Interviewer: A phenylalanine stands out from a largely hydrophobic sheet on our target, a cupin domain-containing protein, and a helix of an 81-residue minibinder lies across it.

The target is: MFEHQKNPPMEPVDEVDTTLAYIDLADVKLPAGAAPLEQRHLRFRRVDVAPGGIVPYHSHENRPAILFVFQGEIVEYNSKHEQPRVHKAPSIIAEFNEIWHWWKNETDGDVIIYAADLAETEKCAEGEC

The starting binder is: MRYFRMELTEEEKKIGRFLYLALGYLLAPKIFPDKKTRERVREALREAAIEALAEIIGDKEKAKEMVDETAREVRRGFGEQ

Designer: All structures and outcomes here are computed, not measured. Mutated residues are the binder's, and the partners they touch are the target's.

Interviewer: In the first helix, Gly16 only grazes that phenylalanine, Phe44. How is binding affected by glutamate in place of Gly16?

Designer: Very positively, the prediction says, so this becomes the working design. Glu16 rests against Phe44, and the binder's Glu12 gains a salt bridge to Arg46 and a hydrogen bond to Tyr114. Replacing flexible glycine probably steadies the helix.

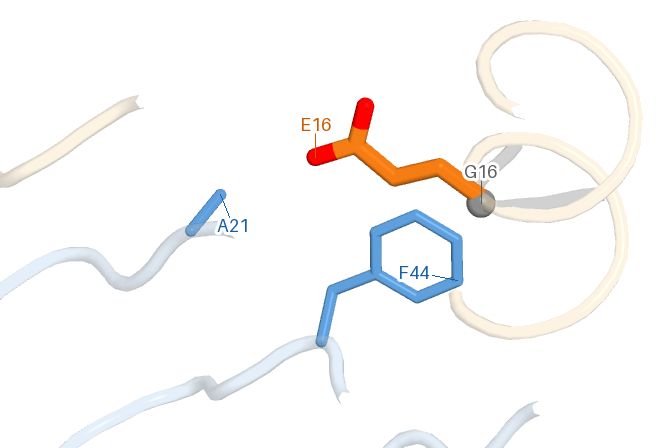
Glutamate (orange) in place of Gly16 (gray), with target residues Ala21 and Phe44 (blue). Throughout, dashed lines are the polar contacts of just the one model drawn; only those that persist from model to model count as bonds in the text.

Interviewer: Pro33, in a loop, touches Ala35. Does glutamate in place of Pro33 leave binding unchanged?

Designer: No, predicted binding goes down. Glutamate meets Pro31 instead, and the loop may miss proline's rigidity.

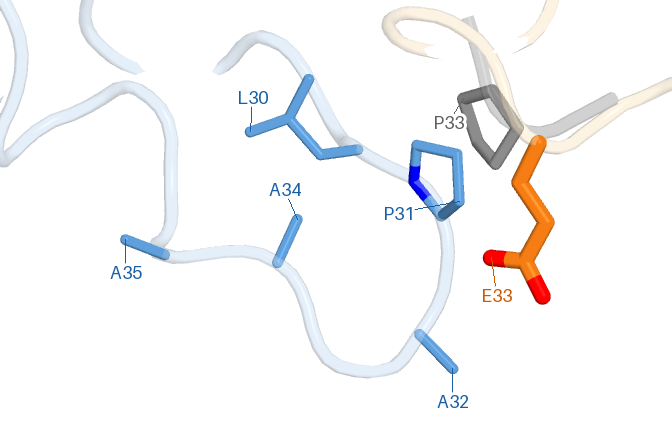
Glutamate in place of Pro33, near target Pro31 and Ala35.

Interviewer: Arg5, on the binder's strand, lies against Ala21. Evaluate methionine in place of Arg5.

Designer: Predicted affinity decreases. Methionine hardly reaches Leu20 or Ala21, and the binder's Arg2 loses its backbone hydrogen bond to Asp24, suggesting looser strand pairing.

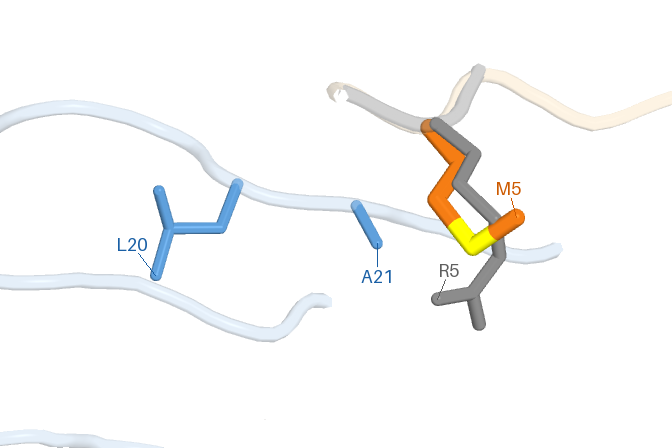
Methionine in place of Arg5, near target Leu20 and Ala21.

Interviewer: Glu12 has those bonds to Arg46 and Tyr114. With leucine in place of Glu12, does the binder hold on more tightly?

Designer: Seemingly not; its predicted grip loosens greatly. The binder cannot be placed reliably, so its new contacts are unknown. Leucine can form neither polar bond, which likely explains the drop.

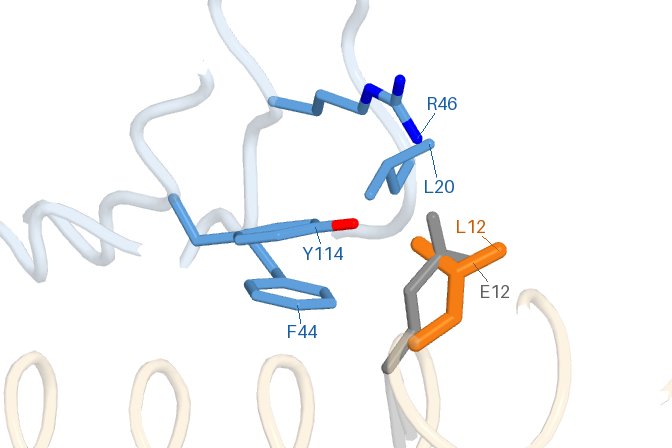
Leucine in place of Glu12, overlaid on the earlier pose, with target Arg46 and Tyr114.

Interviewer: Further along that helix, Leu26 touches Ile66. Is phenylalanine in place of Leu26 an upgrade?

Designer: No, it's a sideways move in predicted binding, so leucine stays. The ring also touches Ile66, apparently adding nothing with its bulk.

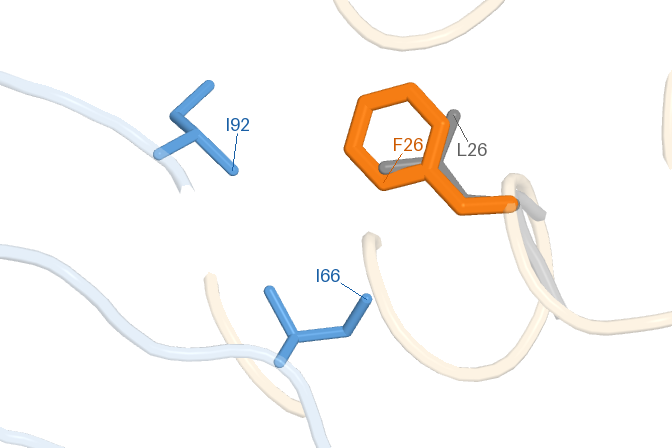
Phenylalanine in place of Leu26, near target Ile66 and Ile92.

Interviewer: Met6, just past the strand, rests on Leu20 and shares a backbone hydrogen bond with it. How does asparagine in place of Met6 affect binding?

Designer: Negatively, as modelled. Both contacts survive, but a short polar side chain probably suits the greasy Leu20 less well.

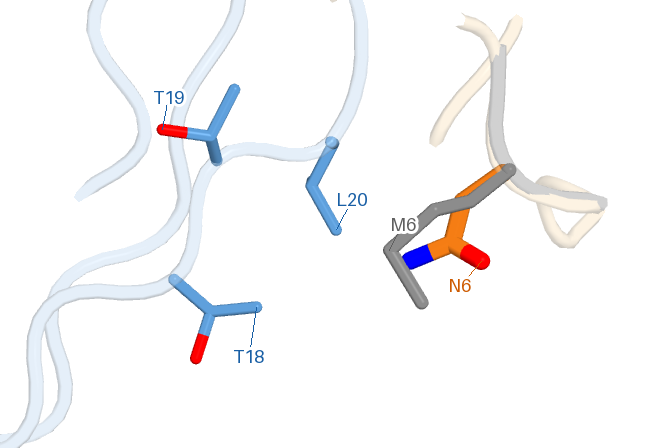
Asparagine in place of Met6, near target Thr19 and Leu20.

Interviewer: Phe32, in a loop, has no consistent partner. Does tyrosine in place of Phe32 leave binding unchanged?

Designer: No, computed binding goes up, and the mutation joins the working design. Tyrosine settles against Pro31, perhaps anchoring the two loops together, though the contacts show no role for its hydroxyl.

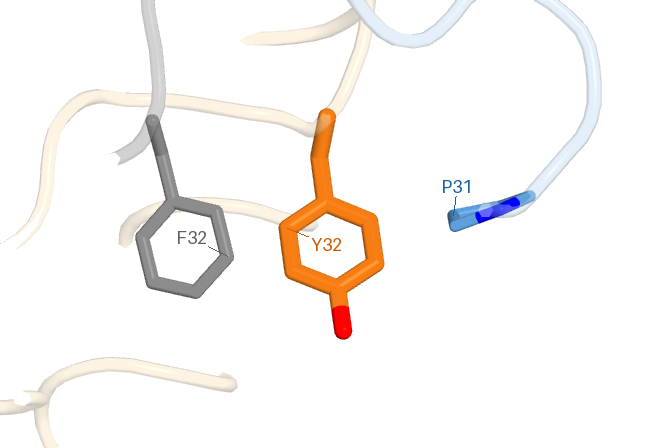
Tyrosine in place of Phe32, with the old binder overlaid on the new pose, beside target Pro31.

Interviewer: Leu19, in the first helix, nestles among Phe44, Ile66, Tyr114, Ala115 and Ala116. Assess histidine in place of Leu19.

Designer: Predicted affinity falls sharply. Histidine keeps those partners, adds Phe68 and hydrogen-bonds to Tyr114's backbone. Burying a polar ring probably costs more than these additions repay.

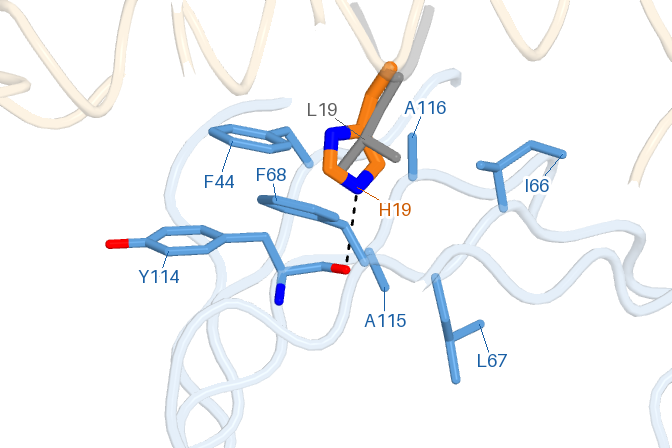
Histidine in place of Leu19, among target Phe44, Ile66, Phe68 and Tyr114.

Interviewer: Val74, in the third helix, touches Phe96. Does isoleucine in place of Val74 give a tighter hold?

Designer: Seemingly yes, by prediction, and the working design takes it on. Isoleucine reaches Ala94 as well as Phe96, so its extra carbon plausibly fills a small gap.

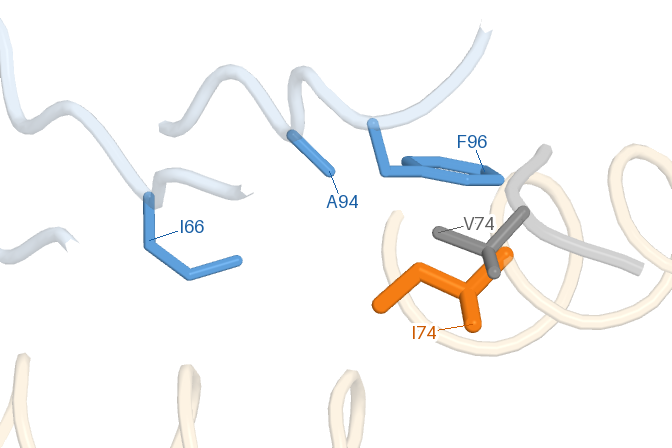
Isoleucine in place of Val74, near target Ala94 and Phe96.

Interviewer: Leu27, late in the first helix, contacts Pro64 and Leu118. Is arginine in place of Leu27 an upgrade?

Designer: No, it's a predicted downgrade. Arginine keeps Pro64, trades Leu118 for Phe96 and hydrogen-bonds to Glu95's backbone. The binder's Ala22 and Leu26 lose contacts, so the long charged chain may disturb nearby packing.

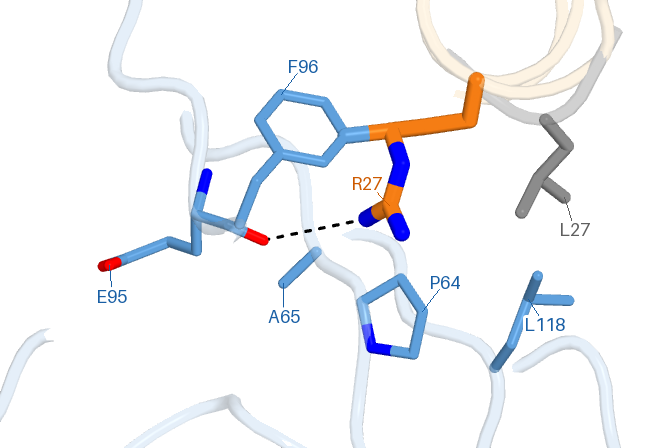
Arginine in place of Leu27, near target Pro64, Glu95, Phe96 and Leu118.

Interviewer: Ala22, on the same helix, touches Ile66. What does phenylalanine in place of Ala22 do to binding?

Designer: Predicted binding suffers badly. The ring reaches Ile66 and Ile92, but the binder's Leu23 loses Ala65, Ala116 and Asp117. So much bulk probably props the helix off the sheet.

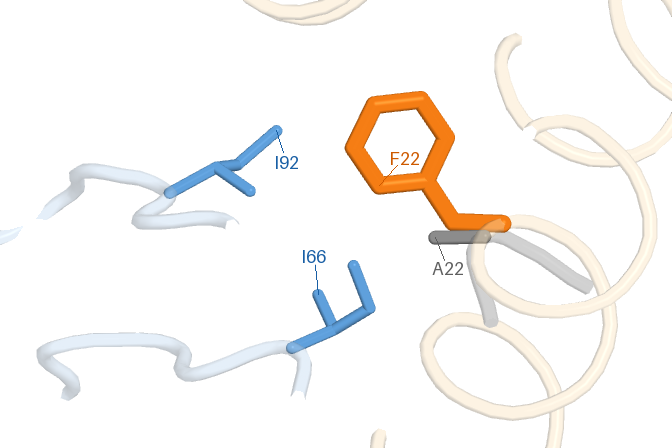
Phenylalanine in place of Ala22, near target Ile66 and Ile92.

Interviewer: Phe4, on the strand, lies along Thr19, Leu20, Ala21 and Tyr22. Is binding unchanged with alanine in place of Phe4?

Designer: No, it's expected to go down. Of those partners only Tyr22 remains, its backbone hydrogen bond intact. The ring seems to supply coverage that strand pairing alone cannot.

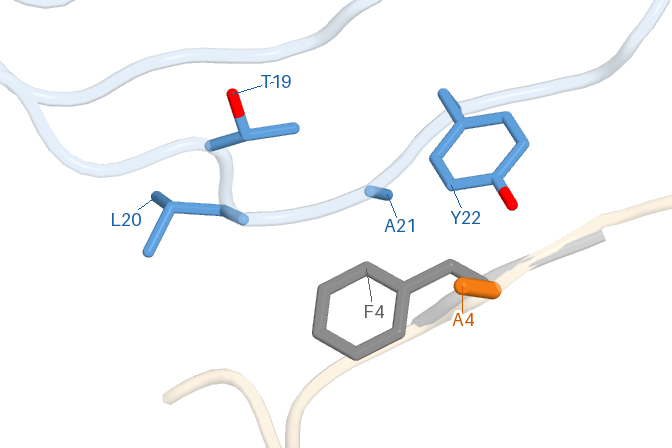
Alanine in place of Phe4, beside target Thr19 through Tyr22.

Interviewer: Thr70, in the third helix, meets Ile92. Evaluate phenylalanine in place of Thr70.

Designer: Computed affinity decreases, although the ring adds Ile66 and Ala94. The binder's Leu23 loses Ala65 and its Tyr32 loses Pro31, hinting that the ring shifts the fit elsewhere.

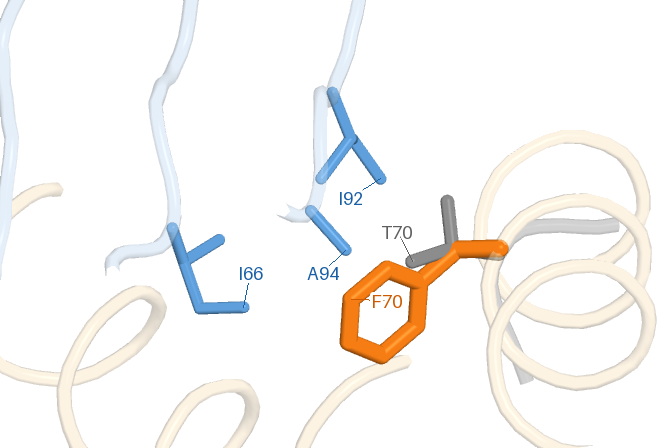
Phenylalanine in place of Thr70, near target Ile66, Ile92 and Ala94.

Interviewer: Leu8, in the loop before the first helix, bridges Leu20 and Phe44. Does histidine in place of Leu8 tighten the grip?

Designer: Seemingly not; the modelled grip loosens. Histidine keeps only Phe44, probably being too polar and flat to span both hydrophobic partners.

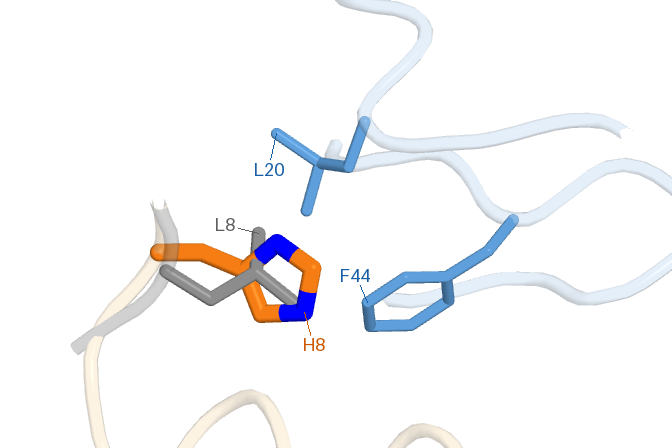
Histidine in place of Leu8, near target Leu20 and Phe44.

Interviewer: Ile15, in the first helix, touches the target's Phe44, Phe68, Phe70 and Tyr114. Is valine in place of Ile15 an upgrade?

Designer: No, it's predicted to be a sideways move, and isoleucine stays. Valine loses Phe68, but the other three rings apparently suffice.

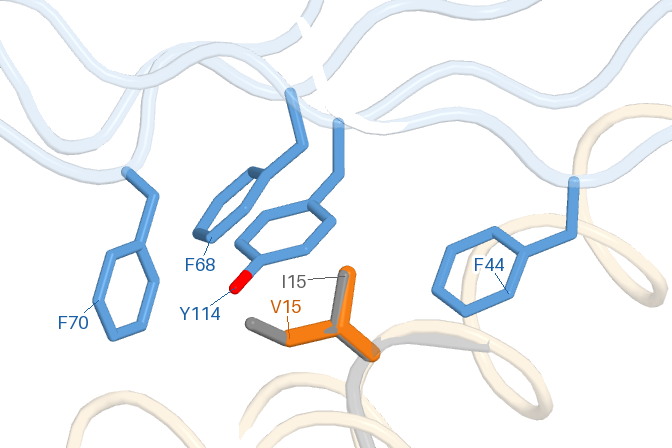
Valine in place of Ile15, among target Phe44, Phe68, Phe70 and Tyr114.

Interviewer: Back to Ala22, against Ile66. How is binding affected by valine in place of Ala22?

Designer: It isn't, really, in the prediction, so alanine stays. Valine still touches Ile66, while a few contacts slip elsewhere. There seems to be room for a small branch, though not a ring.

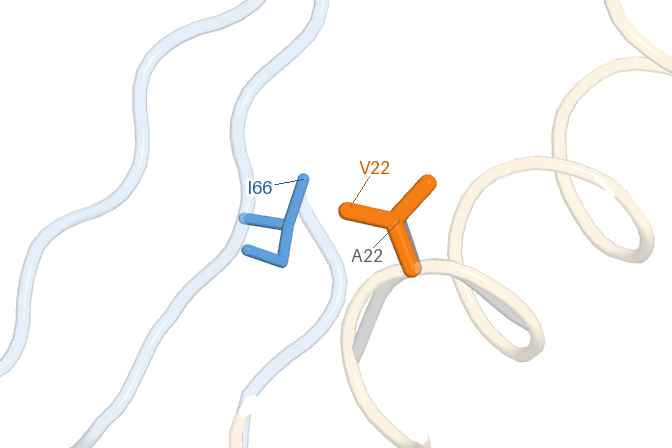
Valine in place of Ala22, beside target Ile66.

Interviewer: Ile56, in the second helix, leans on Phe68. Does asparagine in place of Ile56 leave binding unchanged?

Designer: No, predicted binding drops steeply. Asparagine finds no lasting contact with the target, probably leaving Phe68 short of hydrophobic cover.

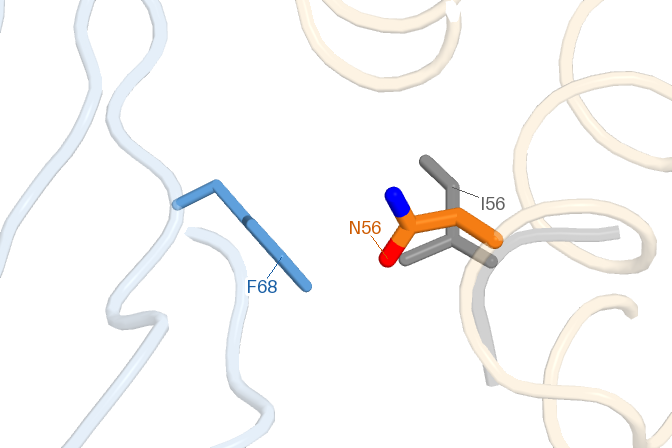
Asparagine in place of Ile56, with target Phe68.

Interviewer: Glu73, in the third helix, just brushes Phe96. Assess methionine in place of Glu73.

Designer: There's no discernible effect on predicted affinity, so glutamate stays. Methionine also only skims Phe96, suggesting a peripheral position.

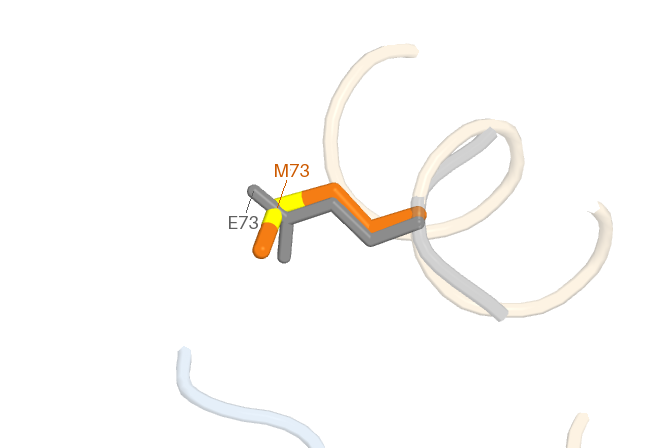
Methionine in place of Glu73, with no target residue close enough to draw.

Interviewer: Which design comes out best overall?

Designer: The one carrying Glu16, Tyr32 and Ile74. It is predicted to bind far better than the start, with a confidently modelled interface.

Its sequence is: MRYFRMELTEEEKKIERFLYLALGYLLAPKIYPDKKTRERVREALREAAIEALAEIIGDKEKAKEMVDETAREIRRGFGEQ

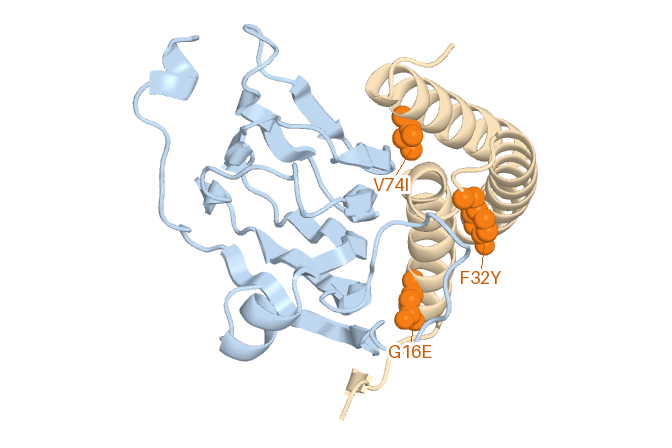
The final complex, with the target pale blue, the binder pale orange and side chains that differ from the start as orange spheres.

Interviewer: What does this target want from a binder?

Designer: The predictions favor closely fitted hydrophobic side chains across its sheet. On the binder, that means Leu19 at the center, Leu8, Leu23 and Leu27 around it, isoleucine or valine at 15, Ile56 against target Phe68, and Ile74 against target Ala94 and Phe96.

They also favor Glu12 paired with target Arg46 and Tyr114, and glutamate over glycine at 16. At the edges, the binder's Phe4, Arg5 and Met6 line a target strand, while its Tyr32 and Pro33 meet a target loop.

They disfavor polar replacements at the hydrophobic positions and phenylalanine at binder positions 22 or 70, even when such mutations add contacts.